The target is a zinc finger CGNR domain-containing protein.

Target sequence: MLFDSHVAILLDTAVSLVNVLTDGGDRGKPYAAPKGDALPGAIRAVLPGGVPVSPEEALYLAGTTLKVRRVFEAMDEGREDDAAAVVNALVISTGARPQLDRAPGEPWQVHFHGADDSLAVGWSAGIASALTLAIGSDLGGRLGVCQARQCDRVYVDASRNGVRQFCSRSCQSRTKAAAFRARHAAR

Starting binder sequence: MELRENDYPYYMLARHVYWLAKRGRSLADFTDEFLRIALAMAKYYQPPGFDIDFFERAIEEELRRRR

Backbone model:
Amino acid sequence: MLFDSHVAILLDTAVSLVNVLTDGGDRGKPYAAPKGDALPGAIRAVLPGGVPVSPEEALYLAGTTLKVRRVFEAMDEGREDDAAAVVNALVISTGARPQLDRAPGEPWQVHFHGADDSLAVGWSAGIASALTLAIGSDLGGRLGVCQARQCDRVYVDASRNGVRQFCSRSCQSRTKAAAFRARHAAR
Amino acid sequence: MELRENDYPYYMLARHVYWLAKRGRSLADFTDEFLRIALAMAKYYQPPGFDIDFFERAIEEELRRRR
């Protein structure tokens, strides 16, 4: 029903990059993204496999991440044309394309490539491809921004009915607690 | 390392390490395990345009340097 495993990995990676690399609010507290010399290590910790990341690759991926955040924000706000424009631009700039390959005796698999196979361009092209698939399907509405106060972490709604509103159970719980306190304070 | 439906990150690793090797960039930052995974993925999937013999030599040279 939801995304296949490669698309899911790419979307999960996109979410992790956005939530680690963009300033804002995180579960009720201000969040300052790592900068400068801390950036490569932060990206390495997010990328599946723990692959070393050079400063040049980190800067490229940070730039991709800002664009990806804009996609989540636009989709969350119902601005689908804006989201599509950002994704299409990212597809072009990364050279994103699908390619079929397989091991002998295995089913054909789709892999996403960029203009080159560098870590930064490769992941950026893959993420752009996954976003086209999400927006171009019934699942584009599952790209969301947390609805809790003082949080703007992004998420992909994997729930059965597409009803997720929060990046985490923590944000859901504290929103419920705040609503309870507000009702009682009004007395 | 077993090849599974969740091997996409390791396929990406293989492409990245190959790209570095082709450009003469250092592979010193990768563990022996990462280098062996990258070579195994490249041999298994045979990505279009990969020179597998070159890649194997590049990885073997780096591993030899560490002994």

All structures are modelled, and every effect on binding is a prediction rather than a measurement.

## Mutant 1: Y8N

With Y8N, binding is expected to decrease relative to the starting sequence. Binder Y8 lies against target H6, L10 and H111 and hydrogen-bonds to the F112 backbone. The mutant cannot be placed reliably, but asparagine is probably too short for either role.

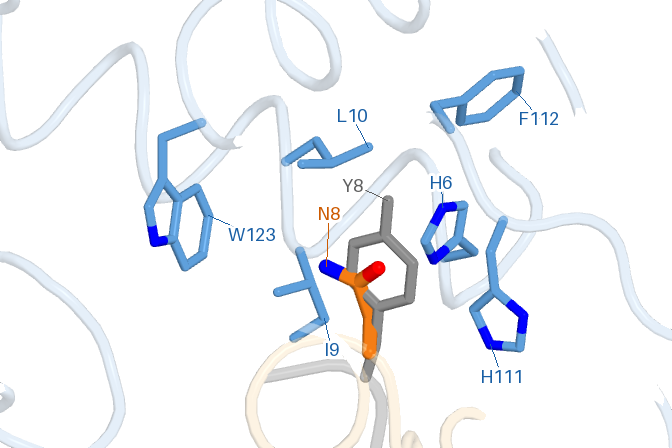
Y8N near target H6, L10, H111 and F112, with the old side chain gray, the new one orange and target residues blue. The close-ups each come from a single predicted structure, whose polar contacts are dashed; the text goes by what most predictions agree on, which may be fewer bonds.

## Mutant 2: W19R/F34L

W19R/F34L is predicted to weaken the interaction greatly. Binder W19 covers target D116, D117 and S118, while binder F34 rests on target G49 and G50. Both aromatic surfaces are removed, and the resulting pose is uncertain, so neither edit can be singled out.

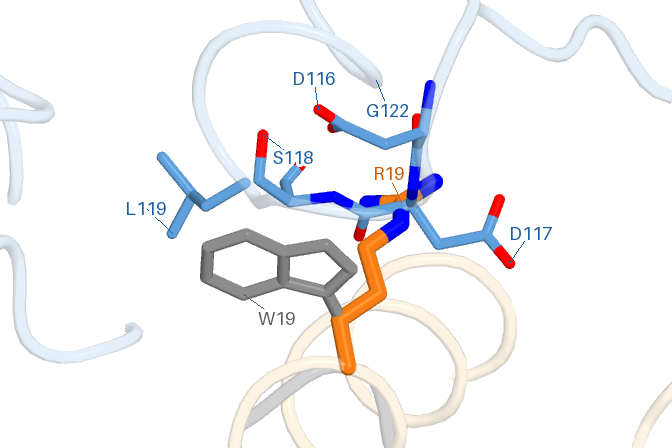
W19R overlaid on the parent pose, beside target D116, D117 and S118.

## Mutant 3: F30Y

The computed outcome of F30Y is a large loss of target engagement. Binder F30, in a loop, contacts target V51 and P52. An added hydroxyl may suit this nonpolar patch poorly, although no dependable pose is available to confirm that.

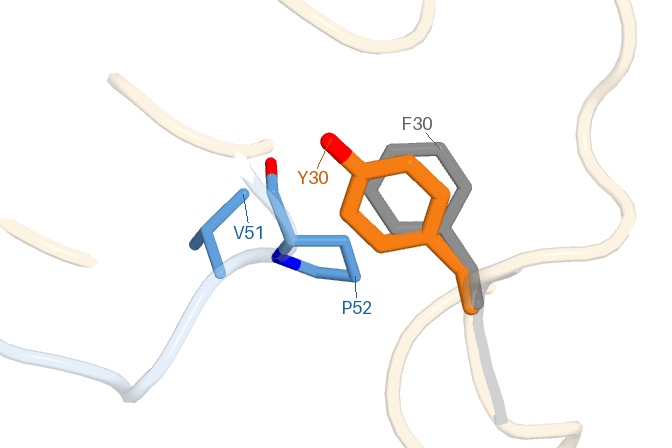
F30Y overlaid on the parent pose, beside target V51 and P52.

## Mutant 4: R15Q

Once R15Q is introduced, binding is expected to fall sharply. R15, in binder helix 1, hydrogen-bonds to target H113 and forms a salt bridge with target D117. The mutant's placement is unresolved, but a shorter, neutral glutamine cannot preserve that charge pair.

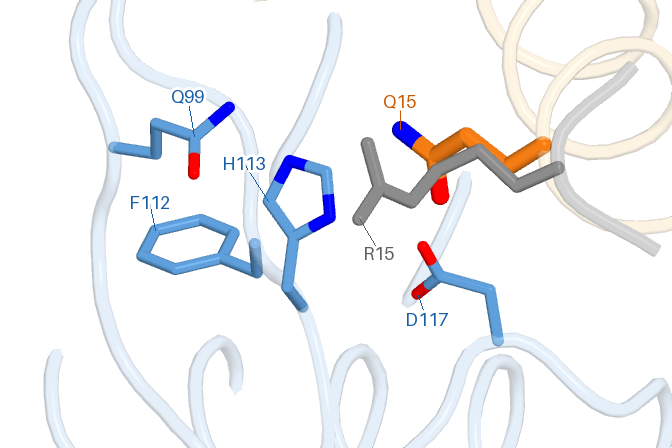
R15Q with target Q99, H113 and D117.

## Mutant 5: F34I

F34I, in binder helix 2, weakens the modelled interaction. No reliable complex emerges. Branched isoleucine may cover target G49 and G50 less well than a flat ring, while offering their backbone no polar partner.

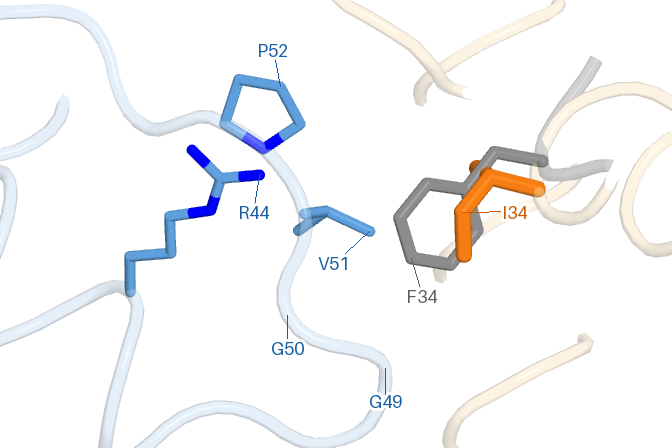
F34I with target G49, G50 and V51.

## Mutant 6: F30H/Y44D

For F30H/Y44D, the predicted result is a large loss of engagement. Binder F30 meets target V51 and P52, and binder Y44 meets target A103. Both edits increase polarity at nonpolar contacts, a plausible cost, though the mutant's geometry is uncertain.

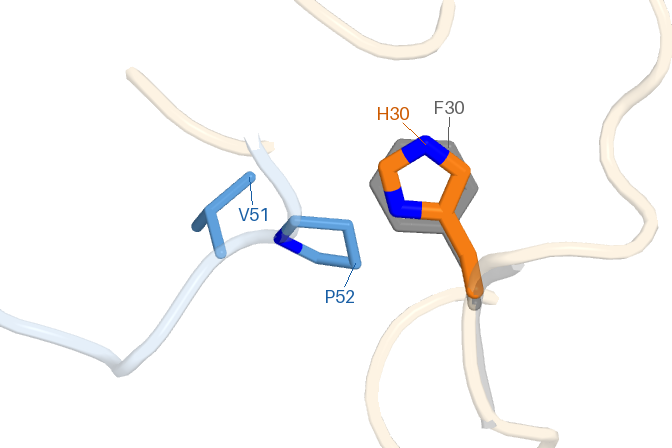
F30H overlaid on the parent pose, beside target V51 and P52.

## Mutant 7: N6L/M12F

With N6L/M12F, binding is expected to increase. In binder helix 1, N6 only grazes target S5, and L6 makes no lasting contact. Binder F12 keeps methionine's contacts with target G122 and W123 and adds D117 and L119, suggesting that the ring fills this site better.

Nearby, binder H16 gains a hydrogen bond to the target D117 backbone, while binder R15 loses its bond to target H113. This comparison alone cannot separate the edits. Both are carried forward in the new parent sequence.

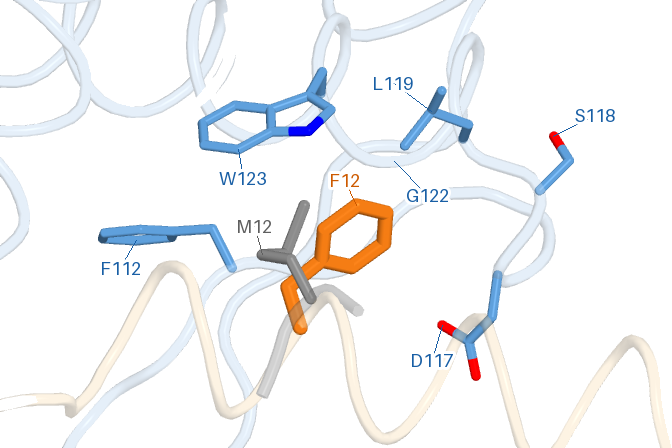
M12F with target D117, L119, G122 and W123.

## Mutant 8: R15Q/D29N

R15Q/D29N is predicted to make the interaction much weaker than that of the parent sequence. It removes the charge that pairs with target D117 and alters a binder loop residue touching target P52. No trustworthy pose results. R15Q was already costly alone, so the effect of D29N is unclear.

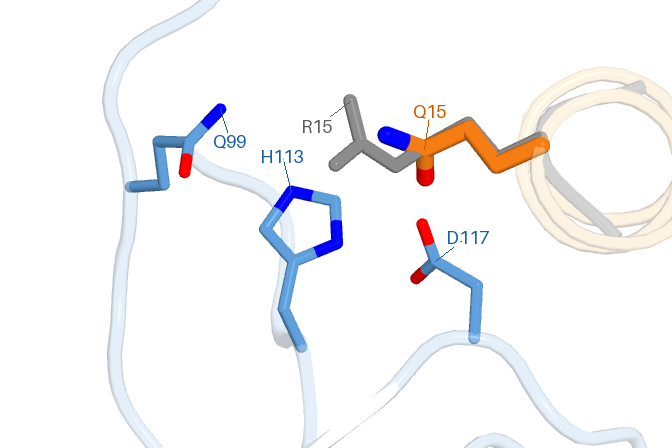
R15Q overlaid on the parent pose, beside target Q99, H113 and D117.

## Mutant 9: Y8W/R15E

The computed outcome of Y8W/R15E is a steep loss of engagement. Tryptophan may crowd the tyrosine site among target H6, L10 and H111, and glutamate may repel target D117. Both explanations are tentative without a well-defined complex.

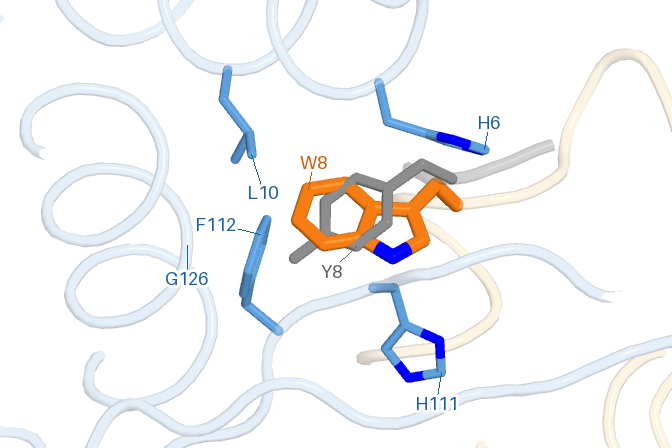
Y8W with target H6, L10, H111 and F112.

## Mutant 10: R4K/R15Y

Once R4K/R15Y is introduced, binding is expected to decrease. Binder K4 preserves the salt bridge to target E106. Binder Y15 still lies against target H113 and D117 and hydrogen-bonds to Q99, but this apparently does not make up for the missing D117 salt bridge. Binder L13 and F34 also lose contact with target V51.

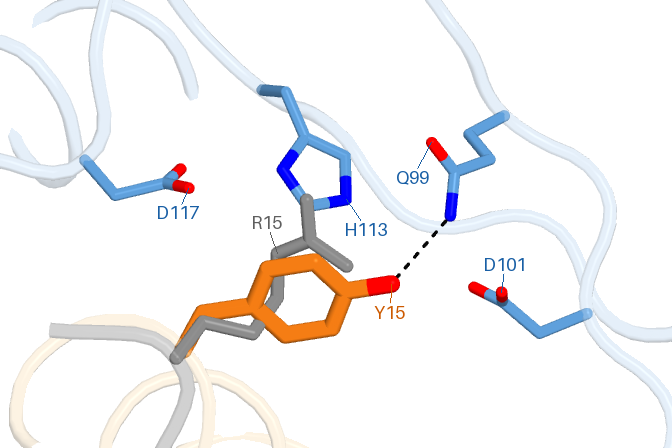
R15Y with target Q99, H113 and D117.

## Mutant 11: F12W/F34I

F12W/F34I weakens the modelled interaction. Binder W12 gains a hydrogen bond to the backbone of target F112 but gives up packing against target L119 and W123. Binder I34 touches target G49 instead of V51. Either edit could contribute, and F34I was unfavorable alone.

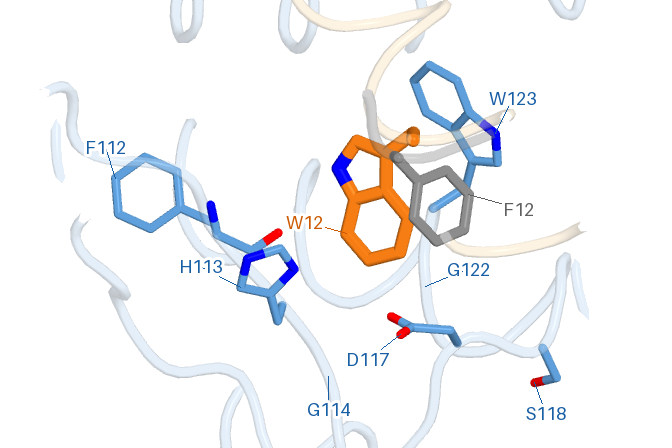
F12W with target F112, D117, G122 and W123.

## Mutant 12: F34Q

For F34Q, the predicted result is a large improvement in engagement. Binder F34 leans on target V51 in the parent sequence, whereas Q34 hydrogen-bonds to the backbone of target G49 and G50. Glycines leave their backbone accessible, which probably explains why an amide suits this loop better than the hydrophobic residues tried.

Binder Y8 also gains packing against target F112, while binder L13 loses target V51. F34Q joins N6L/M12F in the parent sequence.

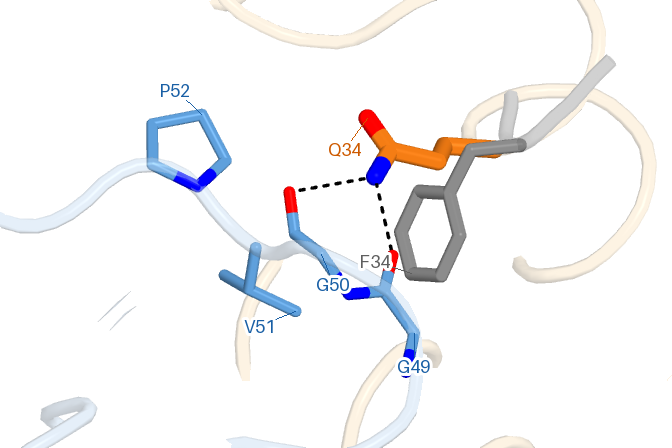
F34Q with target G49, G50, V51 and P52.

## Mutant 13: Y44D/P47D

With Y44D/P47D, binding is expected to drop below that of the parent sequence. Binder Y44 rests on target A103, whereas D44 only brushes that loop. Unlike proline, binder D47 hydrogen-bonds to target Q99, but it also approaches the like-charged target D101. Lost packing and repulsion may together outweigh the new bond.

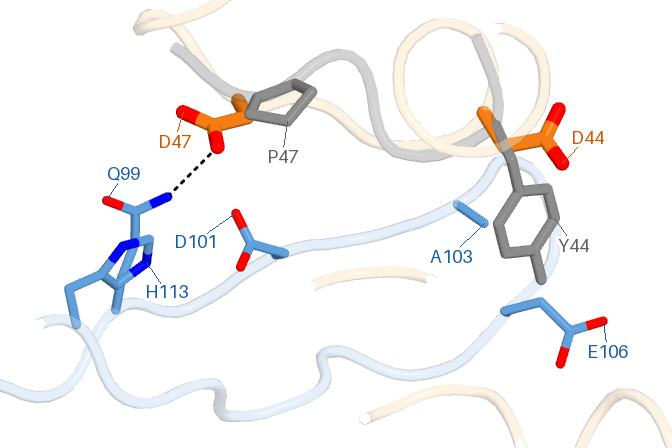
Y44D/P47D with target Q99, D101 and A103.

## Mutant 14: R15E/P47I

R15E/P47I is predicted to weaken the interaction severely. Binder E15 hydrogen-bonds to target H113 but sets a negative charge beside target D117, whose backbone bond to binder H16 also disappears. Binder position 47 makes no persistent contact before or after, so charge reversal is the likelier cause.

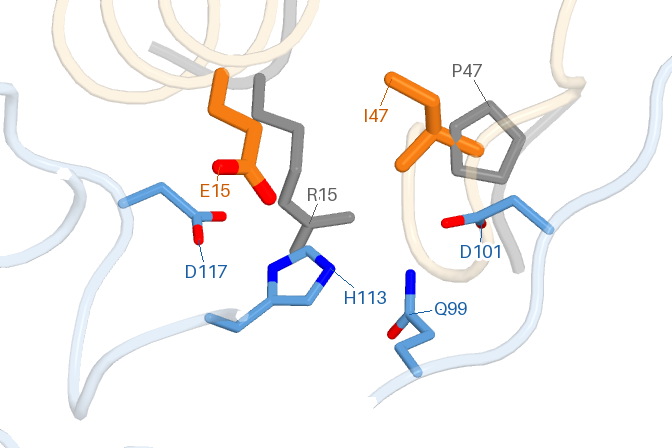
R15E/P47I with target Q99, D101, H113 and D117.

## Mutant 15: L6N

The computed outcome of L6N is essentially no change in engagement. The restored binder N6 hydrogen-bonds to the target S5 backbone and touches target I9, yet these contacts bring no evident benefit. This reversion suggests that M12F supplied the gain in mutant 7. The parent sequence keeps L6.

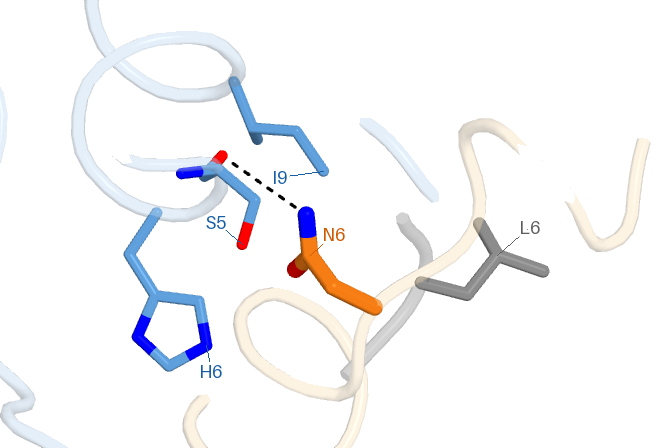
L6N with target S5, H6 and I9.

## Mutant 16: L6N/R23K

Once L6N/R23K is introduced, binding is expected to stay about level with the parent sequence. Binder N6 again reaches target S5 and I9. Neither arginine nor lysine at binder position 23 steadily touches the target, consistent with a neutral exchange. Neither edit is retained.

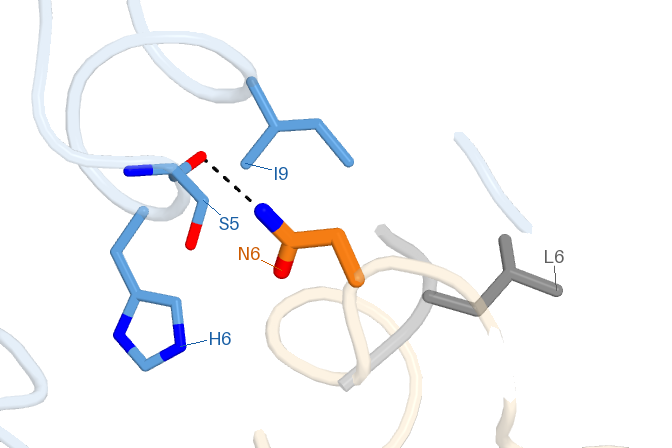
L6N beside target S5, H6 and I9.

## Mutant 17: R15L/Y44L

R15L/Y44L greatly weakens the modelled interaction. Leucine can neither pair with the charge of target D117 nor present a ring to target A103. The mutant cannot be positioned with confidence, but the result agrees with every other replacement of binder R15.

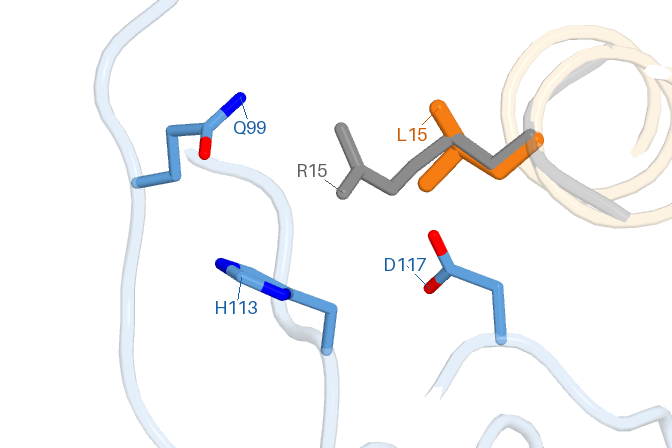
R15L overlaid on the parent pose, beside target Q99, H113 and D117.

## Final design and target preferences

The best design is mutant 12, which carries N6L/M12F/F34Q. It has a confidently modelled interface and is predicted to bind far better than the starting sequence.

Final binder sequence: MELRELDYPYYFLARHVYWLAKRGRSLADFTDEQLRIALAMAKYYQPPGFDIDFFERAIEEELRRRR

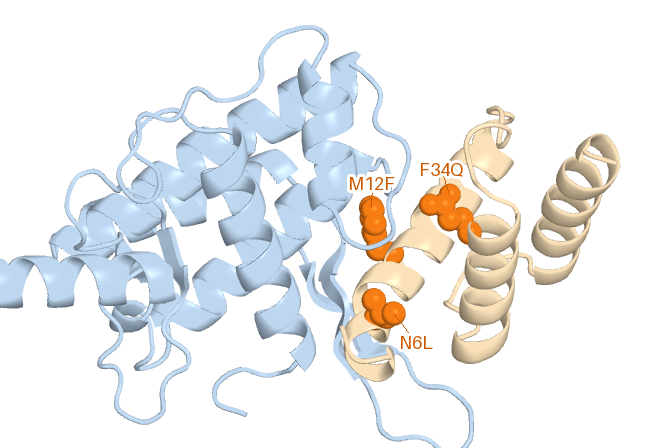
The final complex, with the target pale blue, the binder pale orange and the N6L/M12F/F34Q side chains as orange spheres.

Along binder helix 1, the predictions favor tyrosine at position 8, to pack among target H6, L10 and H111 and bond to the F112 backbone. They favor phenylalanine at 12 against target L119, G122 and W123, and arginine at 15 opposite target D117. Binder D7, Y11, H16 and W19 add hydrogen bonds or packing, although none is varied alone.

Beyond that helix, they favor glutamine at binder position 34 for the target G49–G50 backbone and phenylalanine at 30 against target P52. Tyrosine at 44, against target A103, is supported only by paired edits. Binder positions 6 and 23 tolerate the exchanges tried.

The predictions argue against removing the positive charge at binder position 15, placing acidic side chains near target D117 or D101, shrinking binder Y8 or making binder F30 more polar. Less conclusively, they also disfavor enlarging binder position 8 or 12 to tryptophan.